The starting design is an antibody Fv that finds no dependable seat on its target, ribonuclease HII from Bacillota, an enzyme that cuts RNA in RNA–DNA hybrids. All structures and binding outcomes here are computed, and none has been checked by experiment.

Target: MTFTAYEKDYRKKGSKLIAGIDEVGRGSLFGDVLSCAIIMKEDSNIEGVNDSKKLTAKKRKELYNKILEDSIAVGIGRADAKTIDKLNIKMATHLSMVRAIENLRDSQGNLVVPDLVLIDAENIETTIFQHSIIKGDENCYSIACASIIAKVYRDSLCDKWATIYPGYGIEKHKGYGTKFHREALKAYGPSPMHRKSFMNNLKKW

Starting design: VH: QITLKESGPTLVKPTQTLTLTCTVSGFSLTRRIVNWIRQPPGKALEWLGVIELFGLTFYNAAFMSRLTITKDNSKNQVVLTMNNMDPVDTATYYCARDLRYVPGSPFEYWGQGTLVTVSS VL: DIQMTQSPSSLSASVGDRVTITCKASQDIDDDLAWYQQKPGKAPKLLIYDAKNRATGVPDRFSGSGYGTDFTFTISSLQPEDIATYFCQQYYTVESTFGQGTKLEIK

Predicted starting complex, target first:
């Protein structure tokens, strides 16, 4: 199976504006869960995108540049820690995906509405025709592109968040529950951007 | 042809607010990132800040309480606002385009710069 | 914040000489280092990025090397038009910092 098979098959069926969607930060103790929706050009096939989980940060940034250059439209959706606590992580993730779709813009800044969304392992509330793909970041080119954009963008947010809430190591572990992060939580307590609903499971710290 | 040009006042009094506009051509601000950098006379360059593709801003910690960077993609403009100017803020101000699409990059294209003097 | 220390602060050399300038980072920055040339009254010009890659249109006599904390910039055979100030930039973090510069003069 070619990595672009989903897009090619749906184009044969008449789809013209196919968006790939993936999230990042679902397992983090800190900050936003974030989703990217992206529509790639019809003949786009950037080499190395299918190895995204094994990429260095530097290589991921290089692919980020190539993906944006080769895109028709891109959108980012976010749900903050307070929203995650209010809804739960699953529903906040779905909200971030819906927001990413709603924020799709082309290179001129015009809103773009896809006629199909290909989503990594989720079904969201939308009127747009959707197809949920298990391990979509490994099996679907557009989802893999979205995964890289989401990861690089959230890493940049973590750098900014680390300047606002120093001492937790957010710039390194991106809010995930490393030993360093757990030690910082013992020393300083949770910040306003920590997901308090996730803290209930951390009593053994 | 890729160009960047800084425009705005060349003389500002202490305590006043500086507003500089970087006008770009040959590329789109929806796909490329522009930074503000300054150089006091005879001193090292100082990075001031950036507004990234999706509107998130990053500022030099030493100046962040006084800085605002905005952009208008349709007008090809990136605007620097710096409050409460002081004579030590006298410098040549540059806008420059990233080599990459993410913050934290070398600067590939530079404007010619504009000297801003802060004095009574 | 990552401090960049450049050596020497000024340098005088003859046409045809090999010139070496160093830059030391206060922490590991991988190869996220660039070198610039700045002539009086002009904007900086990017020469080298990612420690060793020449920017488009930059002559072969300019080169760079290094990884981690110690970086070297070399002009293999100094030309009269190379009179300028040279400085490094780290971009390992979003808040970039620059070396103080090396003023290069011809004897």
């Amino acid at each position: 199976m070619t990595f672009t098979a989903y897009e090619k098959d749906y184009r044969k069926k008449g789809s013209k504006l196919i968006a790939g969607i993936d999230e990042v930060g679902r397992g983090s103790l800190f900050g936003d869960v974030l989703s990217c929706a992206i529509i790639m050009k019809e003949d786009s096939n950037i080499e190395g995108v299918n190895d995204s989980k094994k990429l260095t940060a530097k290589k991921r940034k290089e692919l980020y540049n190539k993906i944006l250059e080769d895109s028709i439209a891109v959108g980012i959706g976010r749900a903050d820690a307070k929203t995650i606590d209010k809804l739960n992580i699953k529903m906040a993730t779905h909200l971030s995906m819906v927001r990413a779709i709603e924020n799709l813009r082309d290179s001129q800044g015009n809103l773009v509405v896809p006629d199909l969304v290909l989503i990594d392992a989720e079904n969201i509330e939308t009127t747009i025709f959707q197809h949920s793909i298990i391990k979509g970041d490994e099996n679907c080119y557009s989802i893999a592109c979205a995964s890289i954009i989401a990861k690089v963008y959230r890493d940049s947010l973590c750098d900014k968040w680390a300047t606002i809430y120093p001492g937790y190591g957010i710039e390194k572990h991106k809010g995930y529950g490393t030993k360093f992060h757990r030690e910082a939580l013992k020393a300083y307590g949770p910040s306003p951007m920590h997901r308090k609903s996730f803290m209930n499971n951390l009593k053994k710290w | 042809q890729i160009t960047l040009k800084e425009s705005g006042p060349t003389l500002v009094k202490p305590t006043q607010t500086l507003t500089l506009t970087c006008t770009v051509s040959g590329f789109s601000l929806t796909r490329r990132i522009v930074n503000w950098i300054r150089q006091p006379p005879g001193k090292a360059l100082e990075w001031l800040g950036v507004i990234e593709l999706f509107g998130l801003t990053f500022y030099n910690a030493a100046f962040m309480s006084r800085l605002t960077i905005t952009k208008d993609n349709s007008k090809n403009q990136v605007v620097l606002t710096m409050n409460n100017m002081d004579p030590v803020d006298t410098a040549t101000y540059y806008c420059a385009r990233d080599l990459r699409y993410v913050p934290g990059s070398p600067f590939e294209y530079w404007g010619q710069g504009t000297l801003v003097t802060v004095s009574s | 914040d990552i401090q960049m220390t450049q050596s020497p602060s000024s340098l005088s050399a003859s046409v045809g000489d090999r010139v070496t300038i160093t830059c030391k980072a206060s922490q590991d920055i991988d190869d996220d280092l660039a070198w610039y040339q700045q002539k009086p009254g002009k904007a900086p010009k990017l020469l080298i990025y990612d420690a060793k890659n020449r920017a488009t249109g930059v002559p072969d006599r300019f080169s760079g090397s290094g990884y981690g904390t110690d970086f070297t910039f070399t002009i293999s055979s100094l030309q009269p038009e190379d009179i300028a100030t040279y400085f490094c930039q780290q971009y390992y973090t979003v808040e970039s910092t620059f070396g103080q510069g090396t003023k290069l003069e011809i004897k």

Numbering runs sequentially along each chain. Binder residues are marked heavy or light; all others are the target's.

## Mutant 1: heavy 31 and 100, light 31

We begin with heavy R31→W + heavy R100→N + light D31→Y, replacing three charged loop residues with no assignable contacts. With these swaps, the binder is predicted to bind less strongly. Its placement stays uncertain, offering no explanation, and the starting design remains the current lead.

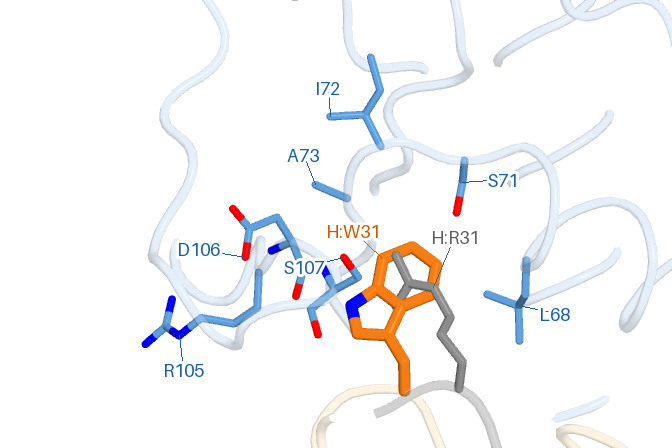
Heavy R31→W, old side chain gray and new orange, with target L68, S71, I72, A73, R105, D106 and S107 in blue. Dashes in these pictures mark polar contacts in a single prediction; the text goes by what most predictions agree on, which may be fewer bonds.

## Mutant 2: heavy 58 and 104

Heavy F58→L + heavy G104→P alters CDR-H2 and CDR-H3, again without known contacts. For this mutant, predicted binding strength grows, and it becomes the current lead. The Fv now has a defined seat: heavy P104 grazes K61, while heavy L58 has no steady partner. Proline may stiffen the loop, but neither swap can take sole credit.

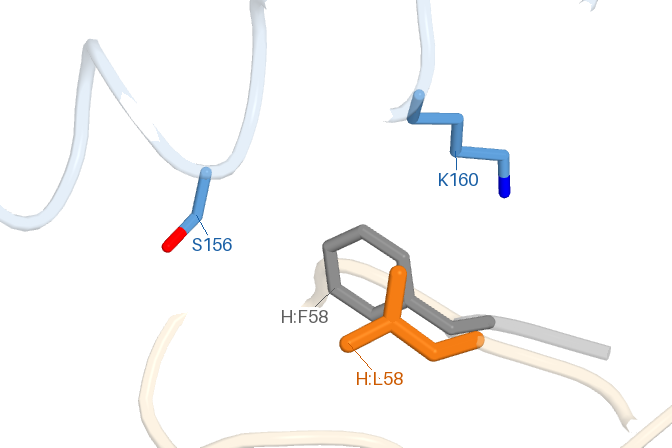
Heavy F58→L, with target S156 and K160.

## Mutant 3: heavy 52

Heavy E52→Q neutralizes a CDR-H2 side chain resting against Y153 on a target helix. With glutamine in place, modelled binding falls sharply. The Fv can no longer be placed reliably. Since the shape hardly changes, the carboxylate probably matters.

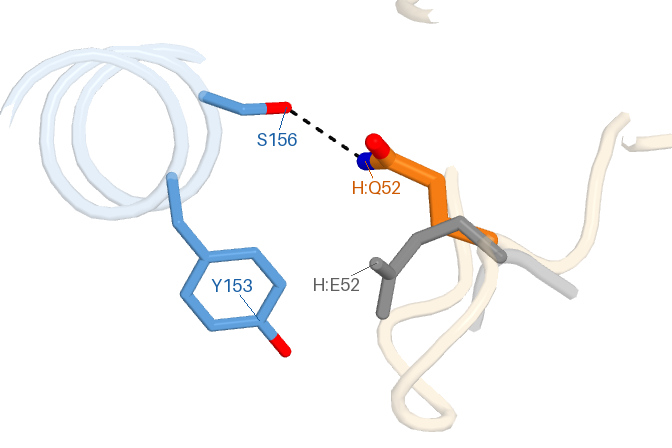
Heavy E52→Q, with target Y153 and S156.

## Mutant 4: heavy 28 and 54

Heavy S28→Y + heavy F54→N replaces a serine hydrogen-bonded to the S107 backbone and a ring nestled against V74, I76 and Y153. Given both swaps, the mutant is expected to fall far short of the current lead. No clear pose survives. Losing the ring's hydrophobic packing is a plausible cause, though the bulky tyrosine could contribute.

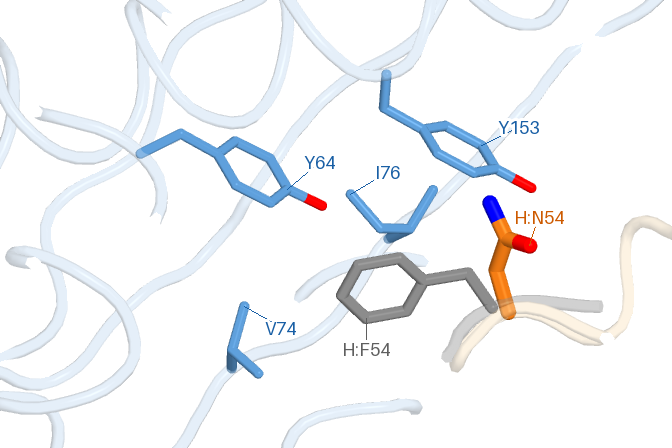
Heavy F54→N, overlaid on the earlier pose, with target Y64, V74, I76 and Y153.

## Mutant 5: heavy 54

Heavy F54→R changes only that ring on V74, I76 and Y153. What this does to predicted binding is greatly reduce it. The pose again becomes uncertain, probably because this largely nonpolar patch cannot repay the cost of burying a charge.

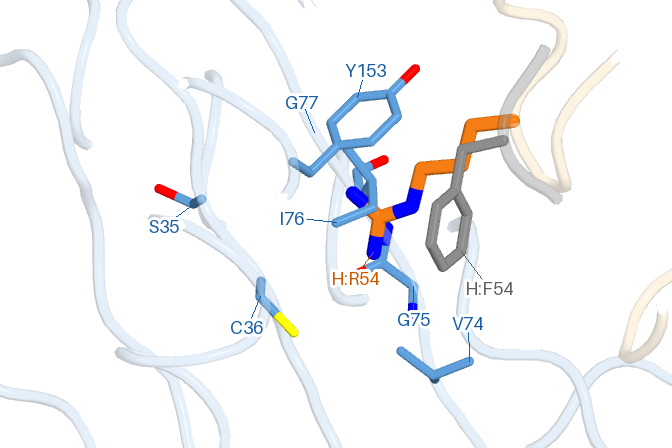
Heavy F54→R, overlaid on the earlier pose, with target residues including V74, I76 and Y153.

## Mutant 6: heavy 52 and 54

Heavy E52→N + heavy F54→D shortens two side chains that both lean on Y153. Edited this way, the binder is predicted to bind far less strongly. It has no reliable placement, so a carboxylate at heavy 54 apparently cannot make up for the lost glutamate and ring.

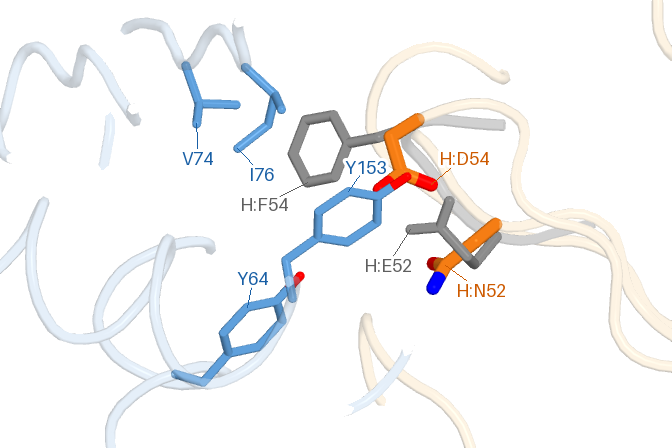
Heavy E52→N + heavy F54→D, overlaid on the earlier pose, with target Y64, V74, I76 and Y153.

## Mutant 7: heavy 52

Heavy E52→M puts a flexible, nonpolar chain where glutamate meets Y153. For this mutant, computed binding strength shrinks drastically. The pose is unresolved, as with glutamine, suggesting that glutamate supplies more than a packing surface.

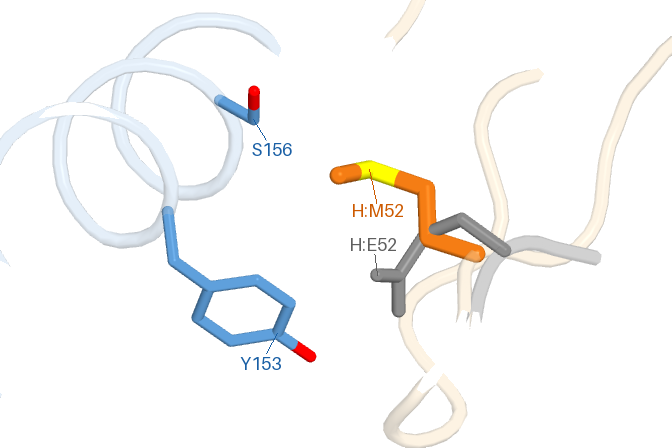
Heavy E52→M, with target Y153 and S156.

## Mutant 8: heavy 53

Heavy L53→I reshapes a CDR-H2 side chain that only brushes L68 on a target helix. With isoleucine in place, predicted binding rises, and the swap is kept. Heavy I53 sits more fully against L68. Branching nearer the backbone may improve the fit or steady the loop.

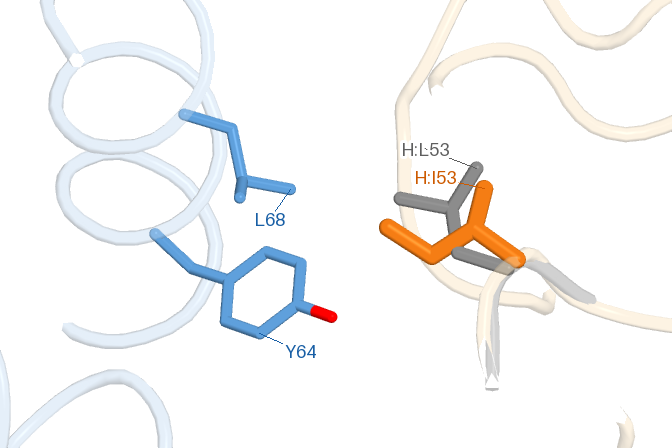
Heavy L53→I, with target Y64 and L68.

## Mutant 9: heavy 54, 58 and 104

Next is heavy F54→Y + heavy L58→G + heavy P104→A. The phenylalanine lies on V74, I76 and Y153, the leucine now rests on K160, and the proline skims K61. Given these swaps, the mutant is expected to trail the current lead by a wide margin. Its placement is uncertain. The added hydroxyl may suit the patch poorly, or glycine and alanine may loosen the loops.

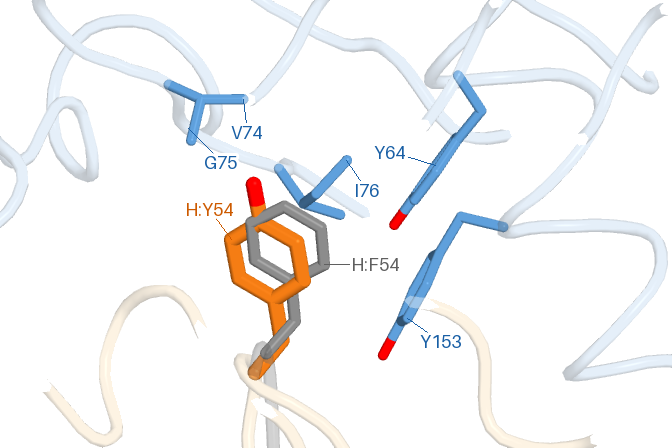
Heavy F54→Y, overlaid on the earlier pose, with target Y64, V74, G75, I76 and Y153.

## Mutant 10: heavy 101, light 95

In heavy Y101→H + light E95→D, the outgoing tyrosine covers Y64, N65, L68 and E69, hydrogen-bonding to E69 and, through its backbone, to N65. The light-chain glutamate has no lasting contact. What the pair does to modelled binding is improve it, and both are carried forward.

Heavy H101 touches and hydrogen-bonds to N65, the heavy R100 backbone also bonds to N65, and heavy M64 reaches T163. The interface may have resettled favorably, but either swap could be responsible.

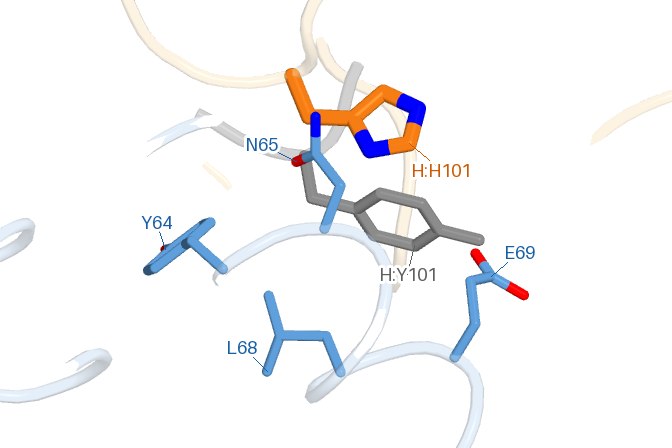
Heavy Y101→H, with target Y64, N65, L68 and E69.

## Mutant 11: heavy 103

Heavy P103→L replaces a CDR-H3 proline in glancing contact with K61. With this swap, the binder is predicted to bind much less strongly. Leucine only grazes K61 and S156. Heavy H101 gains contacts along Y64, N65 and L68, but heavy R100 loses its bond to N65 and heavy M64 leaves T163. The cost likely comes from rearrangement around the loop.

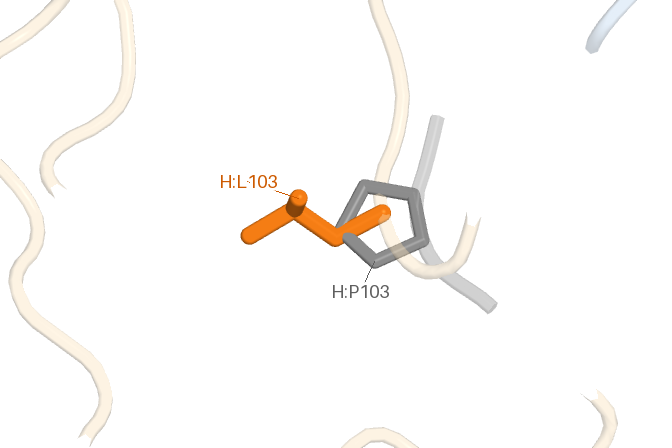
Heavy P103→L, with no target residue near enough to draw.

## Mutant 12: heavy 53

Heavy I53→L restores leucine where isoleucine presses on L68. For this mutant, predicted binding strength shrinks greatly. Leucine still meets L68, but neighboring heavy F54 loses I149 while gaining a backbone hydrogen bond to Y153. Isoleucine's advantage may therefore lie in how it sets the loop.

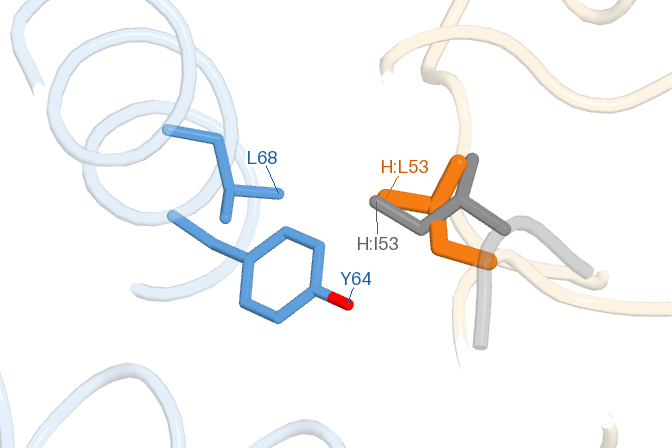
Heavy I53→L, with target Y64 and L68.

## Mutant 13: heavy 31, 100 and 103

Now we have heavy R31→Y + heavy R100→K + heavy P103→R. Heavy R31 lies against L68 and S107 and hydrogen-bonds to the L68 backbone. Heavy R100 bonds to N65 through its backbone but sits near like-charged K58, and heavy P103 brushes K61. With all three in place, computed binding rises, giving a new current lead.

Heavy Y31 fits against L68, V74, D106 and S107, hydrogen-bonding to S71 and the A73 backbone. Heavy S28 meets Q108, and heavy T30 meets R105 and shifts its bond from the S107 backbone to that of D106. Heavy K100 just reaches N65, the heavy R103 backbone bonds to K61, and heavy E52 and I53 lose their packing on Y153 and L68. A better-seated CDR-H1 and less repulsion near K58 could both help, though the swaps cannot be separated.

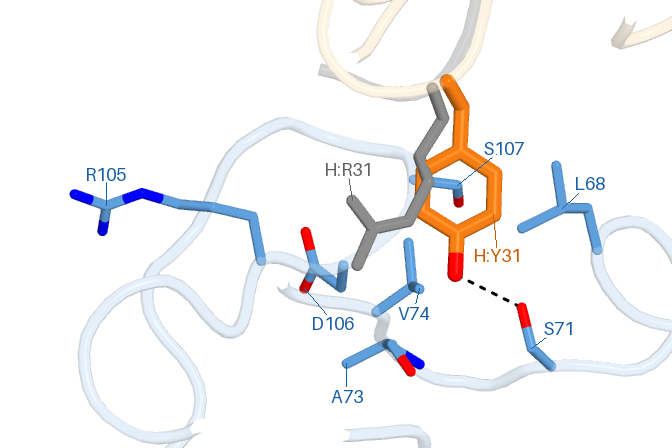
Heavy R31→Y, the old binder overlaid on the new pose, with target L68, S71, A73, V74, R105, D106 and S107.

## Mutant 14: heavy 101

Heavy H101→Y replaces a histidine that now rests on L68 and E69, its backbone bonded to N65. Given this swap, the mutant is expected to surpass the current lead, and it is kept. Tyrosine retains those contacts, and both it and heavy V102 now press on N65. The broader packing apparently outweighs losing the heavy R103 bond to K61 and the light D32 salt bridge to K58. Histidine's earlier success may have depended on its neighbors or on light E95→D.

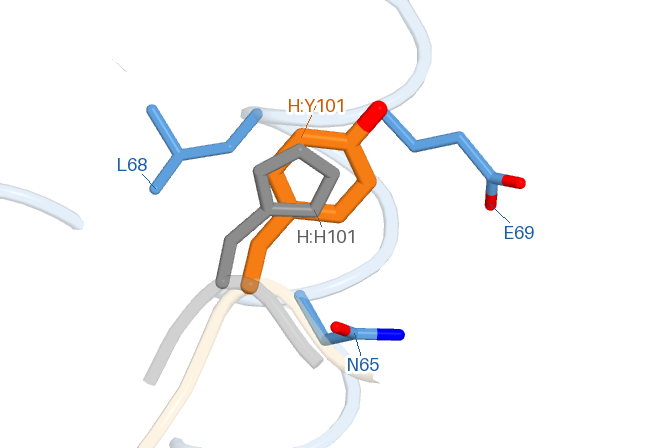
Heavy H101→Y, with target N65, L68 and E69.

## What the target wants

Mutant 14 is the best design, with a confidently modelled interface and far better predicted binding than the start. It carries heavy R31→Y + L53→I + F58→L + R100→K + P103→R + G104→P, and light E95→D.

Final design: VH: QITLKESGPTLVKPTQTLTLTCTVSGFSLTYRIVNWIRQPPGKALEWLGVIEIFGLTLYNAAFMSRLTITKDNSKNQVVLTMNNMDPVDTATYYCARDLKYVRPSPFEYWGQGTLVTVSS VL: DIQMTQSPSSLSASVGDRVTITCKASQDIDDDLAWYQQKPGKAPKLLIYDAKNRATGVPDRFSGSGYGTDFTFTISSLQPEDIATYFCQQYYTVDSTFGQGTKLEIK

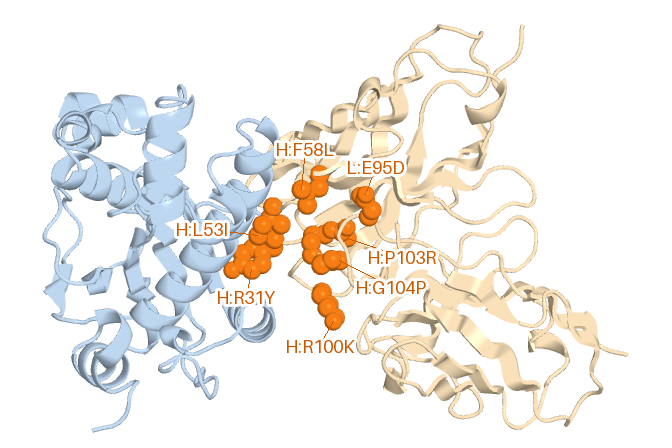
The final complex, target pale blue and binder pale orange, with side chains changed from the start as orange spheres.

The predictions favor an aromatic anchor in each heavy-chain loop. At heavy 54, phenylalanine suits the hydrophobic patch of V74, I76, I149 and Y153. At heavy 31, tyrosine combines packing and hydrogen bonds between the strand at A73 and the loop at D106. At heavy 101, tyrosine covers N65, L68 and E69 and beats histidine in the final setting.

Around these, small polar heavy S28 and T30 engage the D106–G109 loop, nonpolar heavy L56 and V102 lie on the helices, heavy T57 hydrogen-bonds to K160, and acidic light D30 pairs with K58.

The predictions also favor keeping heavy E52 and I53, although both were tested before their direct packing disappeared. They argue against charged or small polar residues at heavy 54, glutamine or methionine at heavy 52, and leucine at heavy 53 or 103.